Designing a nanobody against an Actinoplanes anti-anti-sigma factor

The target is an anti-anti-sigma factor from Actinoplanes: MASPSSPRTDSGGPARPASAAVRLRPLEITVLRHPLGVRLRGEVDLATVPRLEPVLELLLDAPGDVVVDLGGVTFLDVGGGRALARTALLLRPTGRQVHLRAASPFVCRVLFLLGWADLFVLPEPA

The starting nanobody, numbered sequentially rather than by an antibody scheme: EVQLVESGGGVVQPGGSLRLSCVASRITVSSSVMAWYRQTPGNQRDWLATITSGGRLAYADSVKGRFTVSRDNAKNTVYLQMNSLRPEDTALYYCRDLYTEYWGQGTLVTVSS

Structure prediction before any mutation:
Amino acid sequence: MASPSSPRTDSGGPARPASAAVRLRPLEITVLRHPLGVRLRGEVDLATVPRLEPVLELLLDAPGDVVVDLGGVTFLDVGGGRALARTALLLRPTGRQVHLRAASPFVCRVLFLLGWADLFVLPEPA
Amino acid sequence: EVQLVESGGGVVQPGGSLRLSCVASRITVSSSVMAWYRQTPGNQRDWLATITSGGRLAYADSVKGRFTVSRDNAKNTVYLQMNSLRPEDTALYYCRDLYTEYWGQGTLVTVSS
């Protein structure tokens, strides 16, 4: 079976959770209209970013702030964080912000440690 | 409610070609983000390709150079041109409008000698 998300041969990194996607790097993307944005489910990393980037670029071409719903995100690495940070940086000159929704404590910590948390409007504490 | 109808599947020999069609209603494909997926029994749907409203394209590594996504805005249709088909391309193929979570019936492609 030819899977486009086949695991990388060197992806034996022990930090990735064993899930239904252990042999695949699934990322489901839903584009949101009201408010404008994306909802992400799965893993946002170097292997899955190529399918996300064209959608993030679409958000640059539309007016207004954007939402990135991270409630379904199970893993985020530096590549994934960079893609989101780049979007926020590209929107900033026009006064537009990226609002993160439902980010887990893990995802928030990753963005903080990478130094990119300040680029986003973060979710309010419950 | 969005309706997407995939067609063009069939049986083809290895090395052959097929063109799949996805006819949309209640959305305009030129202003949407359209993607193709495939699924084999017992597995998740695999992403293959995306075309955005701006015309940006992305492909999964497993199909780059063999598959091409395009659209015909007058017919409100997205295509998947599949060349150099292999037995591992045998699957049920779906198109999807990324603004919805709708999944249609798909169209079956069988690559066998």

Every structure and outcome described here is a computed prediction, and none rests on a measurement.

1. Changing the binder's Ser53 to Gly sends computed binding sharply down. In the parent, which is the best design so far, this CDR2 serine only grazes target Leu58, yet the variant has no reliable placement on the target. So faint a contact does not explain the loss, though glycine may make the loop too flexible.

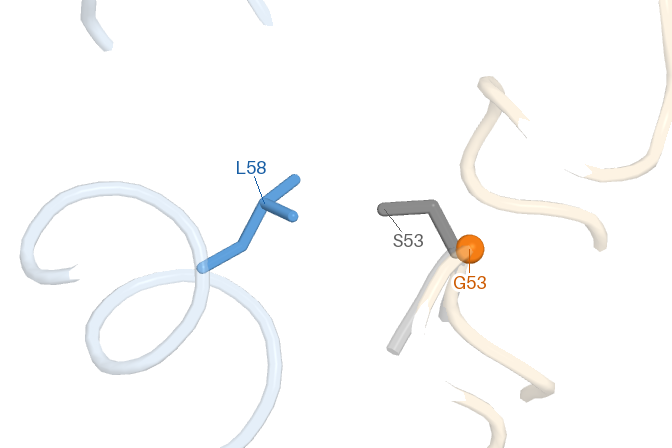
Ser53 to Gly, overlaid on the parent's pose near target Leu58, with the old side chain gray, the new residue orange and target residues blue. In every panel, a dashed line is a polar contact in that particular model; the description keeps to bonds found in a majority of the models.

2. With Arg56 to Lys, Tyr99 to Phe and Glu101 to Gly, the binder comes out far behind in the prediction. In the parent, Arg56 forms a salt bridge with target Glu57, Tyr99 rests against target Val31 and Arg33, and Glu101 pairs with target Arg39 and Arg41. The variant finds no convincing pose. Removing the glutamate's charge is the most drastic change chemically, but the three effects cannot be separated.

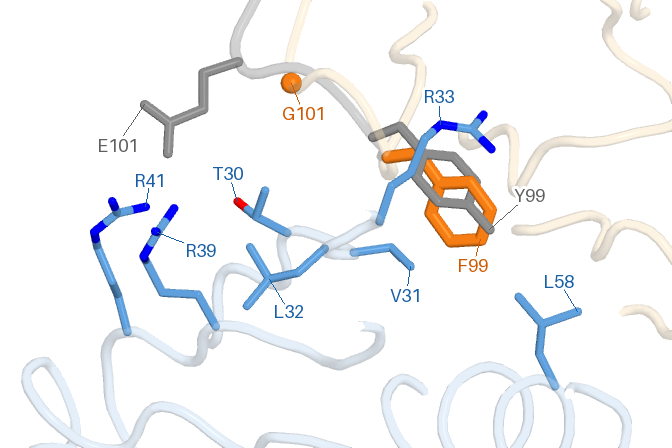
Tyr99 to Phe and Glu101 to Gly on the parent's pose, with target Val31, Arg33, Arg39 and Arg41.

3. Substituting Ser31 to Gly and Tyr99 to Ser in the binder is expected to reduce affinity greatly. Ser31, in CDR1, only brushes target Arg33, while Tyr99, in CDR3, lies against target Val31 and Arg33. Afterwards the binding position is uncertain. Serine may be too small and polar to cover that patch, or glycine may loosen CDR1.

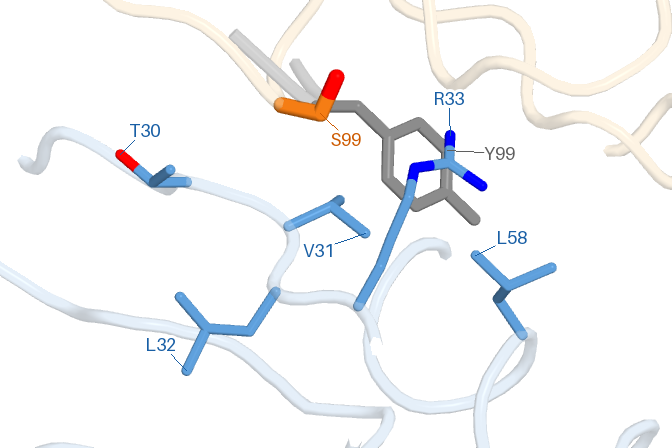
Tyr99 to Ser beside target residues Thr30 through Arg33 and Leu58.

4. The binder substitution Arg96 to Ile is predicted to impair binding severely. This CDR3 arginine hydrogen bonds to a target strand, at Thr30 and the backbone of Ile29. Isoleucine is shorter and its side chain cannot form hydrogen bonds, which may be why no dependable complex emerges.

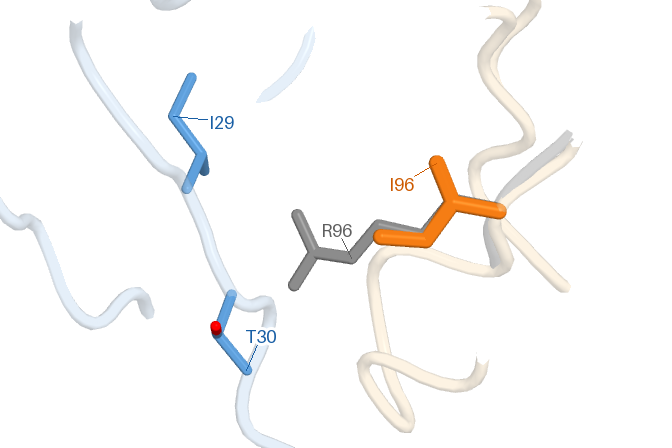
Arg96 to Ile on the parent's pose, with target Ile29 and Thr30.

5. Computed binding drops steeply on changing the binder's Ala58 to Arg. The alanine, in CDR2, sits against Pro54 of a target helix, whereas the arginine variant cannot be placed with confidence. A long, charged side chain probably does not fit where a methyl group meets the proline ring.

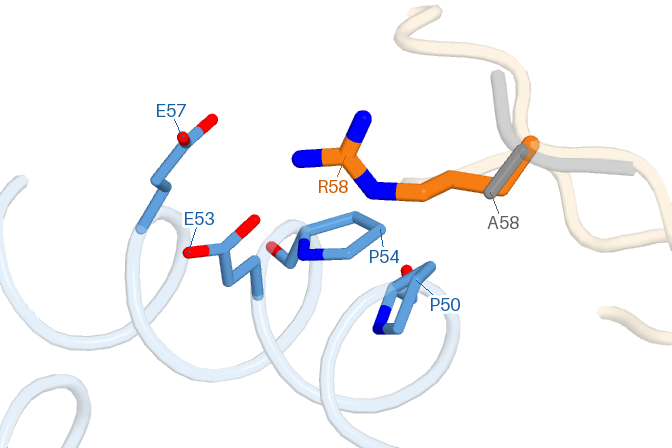
Ala58 to Arg on the parent's pose, facing target Pro50, Glu53, Pro54 and Glu57.

6. Ser53 to Thr leaves the binder far behind the parent in the prediction. The serine's glancing contact with target Leu58 gives way to an undefined pose. The contacts offer little reason for one added methyl group to cost so much; branching next to the backbone may suit this loop position poorly.

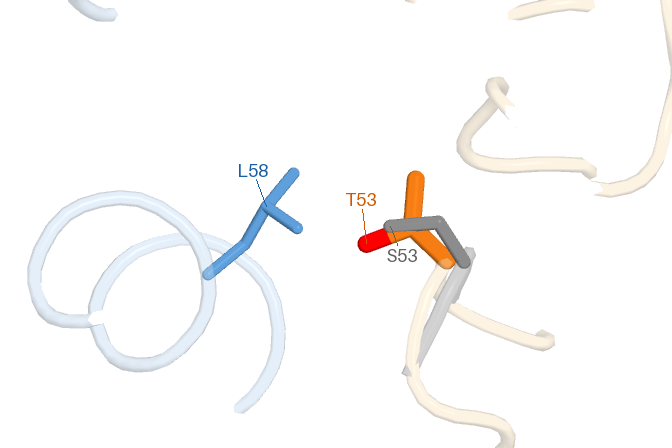
Ser53 to Thr on the parent's pose, next to target Leu58.

7. Together, the binder substitutions Arg56 to Pro and Glu101 to Arg are expected to reduce affinity substantially. The parent residues form salt bridges, Arg56 with target Glu57 and Glu101 with target Arg39 and Arg41, and the variant has no trustworthy pose. Proline removes one charge and constrains the backbone, while the new arginine would face two like charges. Either could be responsible, and the starting design remains the parent.

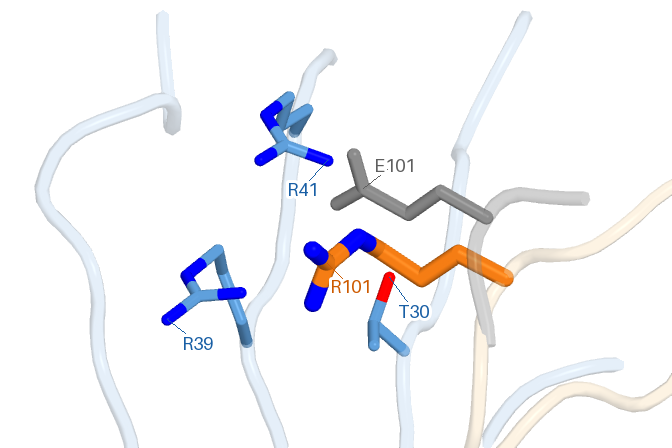
Glu101 to Arg on the parent's pose, with target Thr30, Arg39 and Arg41.

8. With Ser31 to Lys and Tyr99 to Val, the binder comes out ahead in the prediction. Lys31 makes a backbone hydrogen bond to target Arg33, which the serine hardly reached, and Val99 keeps the tyrosine's packing against target Val31 and Arg33. The pose shifts, and binder Arg96 gives up its hydrogen bonds to target Ile29 and Thr30, so those bonds appear dispensable in this arrangement. A compact hydrophobic residue may fit the strand better, but neither substitution is tested alone. Both are carried forward.

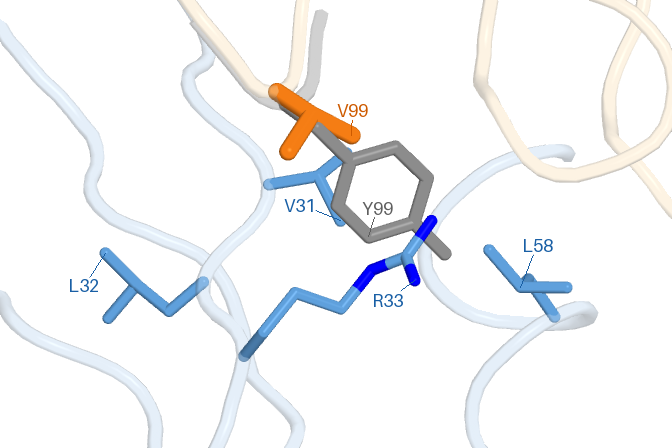
Tyr99 to Val with target Val31, Leu32, Arg33 and Leu58.

9. Changing the binder's Ser53 to Tyr is predicted to improve binding. Where serine scarcely met target Leu58, tyrosine packs against it, and the pose adjusts. The broad aromatic ring probably buries hydrophobic leucine surface that serine, glycine and threonine are too small to cover. Tyr53 becomes part of the parent.

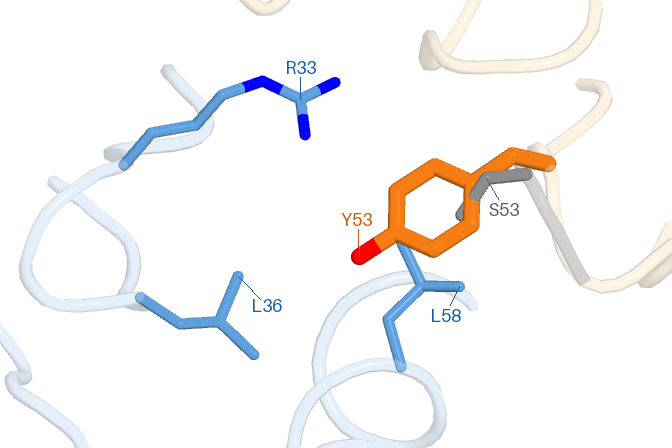
Ser53 to Tyr among target Arg33, Leu36 and Leu58.

10. The binder substitution Tyr53 to Asp takes computed binding a long way down. The ring that covered target Leu58 is gone, and no clear pose remains. A short, charged side chain is a poor partner for leucine, which supports the inference that this position benefits from nonpolar surface.

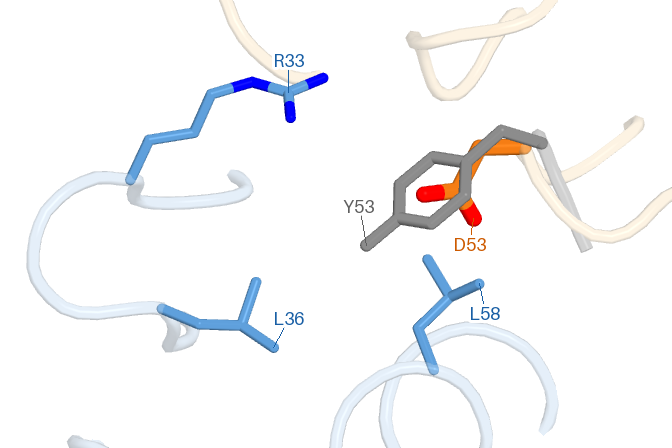
Tyr53 to Asp on the parent's pose, with target Arg33, Leu36 and Leu58.

11. Changing the binder's Ser32 to Ala is expected to reduce affinity. Both residues make only marginal contact with target Arg33, so the contacts do not account for the difference. The hydroxyl may help shape CDR1, and the parent keeps its serine.

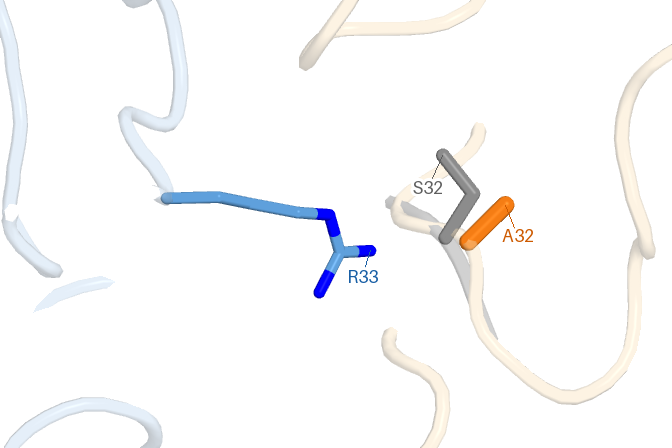
Ser32 to Ala near target Arg33.

12. Combining Tyr53 to Arg with Val99 to Tyr in the binder is predicted to impair binding heavily. In the parent, Tyr53 covers target Leu58 and Val99 meets target Val31 and Arg33; the variant has no settled position. Tyrosine at 99 was compatible with the starting pose, which casts suspicion on the charged Arg53. However, the pose has since shifted, and this step isolates neither substitution.

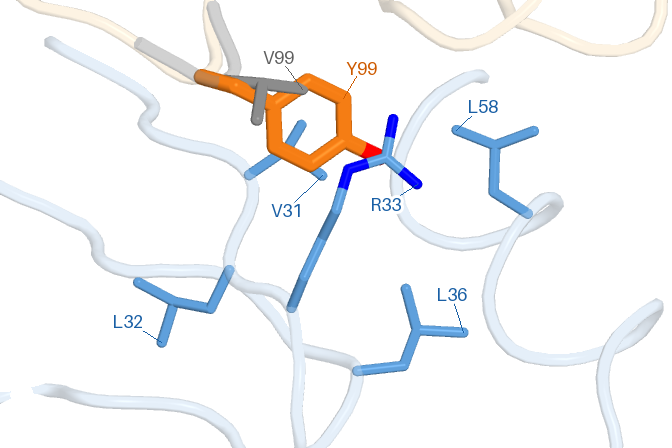
Val99 to Tyr on the parent's pose, with target Val31, Leu32, Arg33, Leu36 and Leu58.

13. With Lys31 to Arg and Arg96 to Asp, the binder falls far behind in the prediction. It adopts a different pose, in which Arg31 has no lasting contact to replace the lysine's backbone hydrogen bond to target Arg33. Arg96 forms a salt bridge with target Glu28 in the current parent, whereas Asp96 packs and pairs with target Arg33. The reversed charge may help draw the binder into a poorer orientation, so a new salt bridge is not in itself a gain.

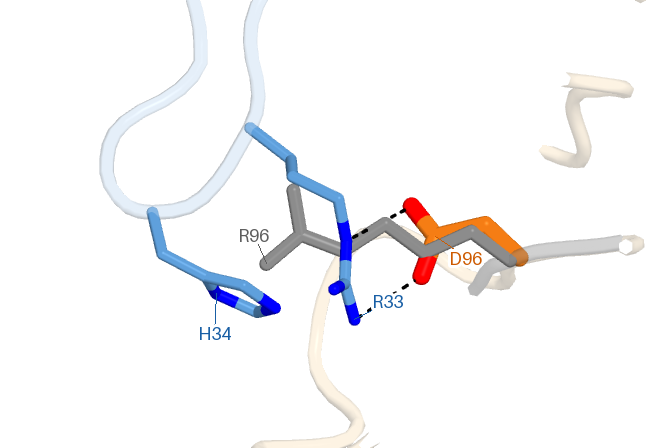
Arg96 to Asp near target Arg33 and His34, with the parent overlaid on the variant's pose.

14. On changing the binder's Thr28 to Asp, Leu57 to Ile and Ala58 to Gly, computed binding goes up. Position 28 has no steady contact before or after, Ile57 newly skims target Pro54, and Gly58 touches that proline more lightly than alanine did. The main gains lie elsewhere: as the pose shifts, binder Trp47 comes to rest on target Pro50, and binder Thr50 and Arg56 on target Pro54. Less bulk at 58 may let the helix approach, consistent with the arginine result in step 5, although no single substitution can be credited. All three are kept.

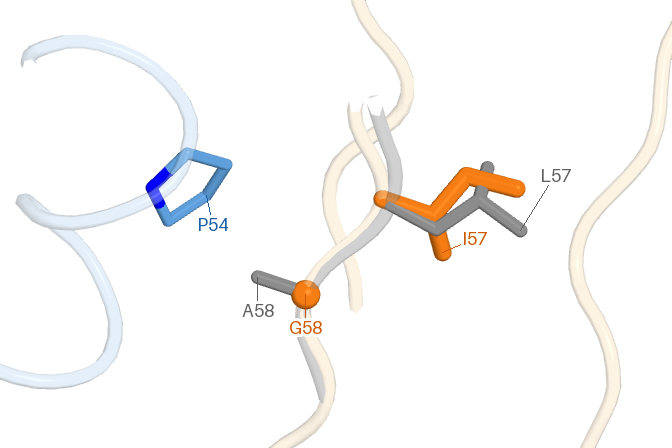
Ala58 to Gly and Leu57 to Ile near target Pro54, with the parent overlaid on the variant's pose.

15. The binder substitution Gly54 to Thr is expected to enhance affinity. Glycine only just reached target Leu58. With a shift in pose, threonine lies against target Leu58 and Asp61 and hydrogen bonds to the aspartate. Its methyl and hydroxyl groups plausibly suit a helix face where a nonpolar residue neighbours an acidic one. Thr54 joins the parent.

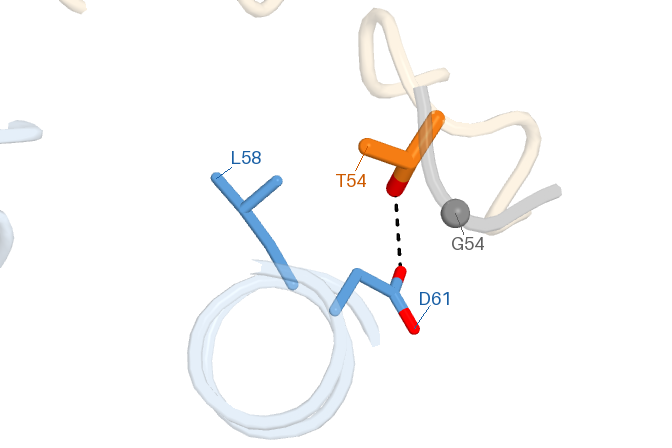
Gly54 to Thr with target Leu58 and Asp61.

16. Thr54 to Ile together with Leu98 to Gly puts the binder far behind in the prediction. In the parent, Thr54 contacts target Leu58 and Asp61, and Leu98 forms a backbone-to-backbone hydrogen bond with target Val31; the variant yields no credible pose. Isoleucine lacks a hydroxyl to offer the aspartate. Glycine could still make the backbone bond but may leave CDR3 too mobile to hold it. Either could explain the loss, and neither is kept.

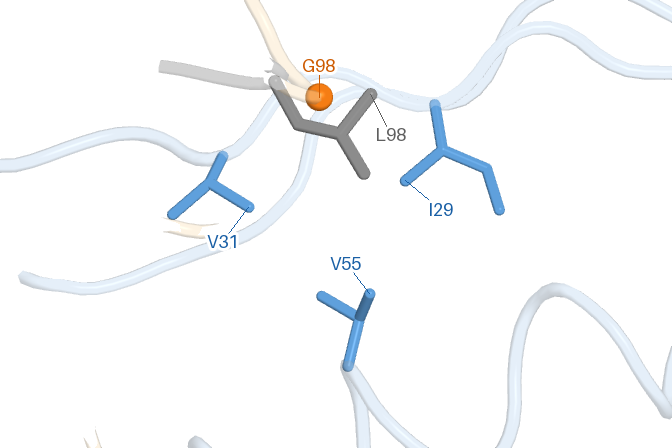
Leu98 to Gly on the parent's pose, with target Ile29, Val31 and Val55.

The best design overall comes from step 15 and is far ahead of the start in the prediction, with a confidently modelled interface. It carries Thr28 to Asp, Ser31 to Lys, Ser53 to Tyr, Gly54 to Thr, Leu57 to Ile, Ala58 to Gly and Tyr99 to Val.

Its sequence is: EVQLVESGGGVVQPGGSLRLSCVASRIDVSKSVMAWYRQTPGNQRDWLATITYTGRIGYADSVKGRFTVSRDNAKNTVYLQMNSLRPEDTALYYCRDLVTEYWGQGTLVTVSS

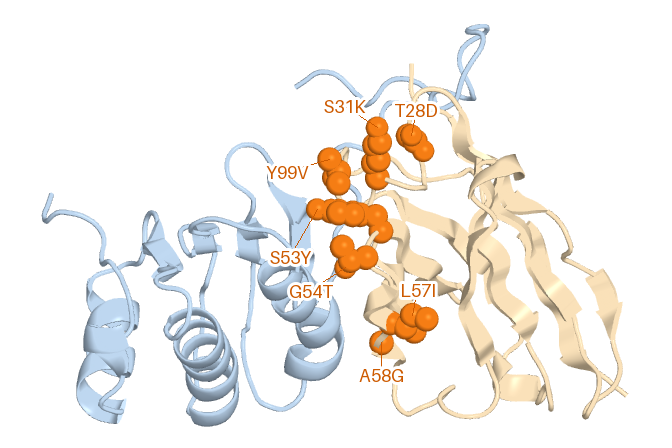
The whole final complex, with the target pale blue, the binder pale orange and side chains that differ from the start as orange spheres.

Against the target's helix, the predictions favor a CDR2 that covers Leu58, using an aromatic residue at binder position 53 flanked by Thr52 and Thr54. Position 54 suits a small side chain with a hydroxyl for target Asp61, which also forms a salt bridge with binder Arg56 in the final model. Binder position 58 is best kept small, while Thr50 and Arg56 meet target Pro54.

Along the target's strands, the favored binder holds the backbone of Leu98 against target Val31, places a compact hydrophobic residue at 99, and keeps an acidic residue at 101 for target Thr30 and Arg41. In CDR1, Lys31 makes a backbone hydrogen bond to target Arg33, Val33 rests on target Val31, and serine is preferred to alanine at 32. The framework adds modelled contacts that no step tests: Tyr37 and Trp103 with target Leu24, Gln44 with target Arg25, and Trp47 with target Pro50 and Arg51.

The predictions disfavor glycine, threonine or aspartate at binder position 53, arginine at 58 and isoleucine at 96. With less certainty, because these substitutions come only in combinations, they also argue against removing or reversing the charges at 56 and 101, placing aspartate at 96, or using isoleucine at 54 or glycine at 98.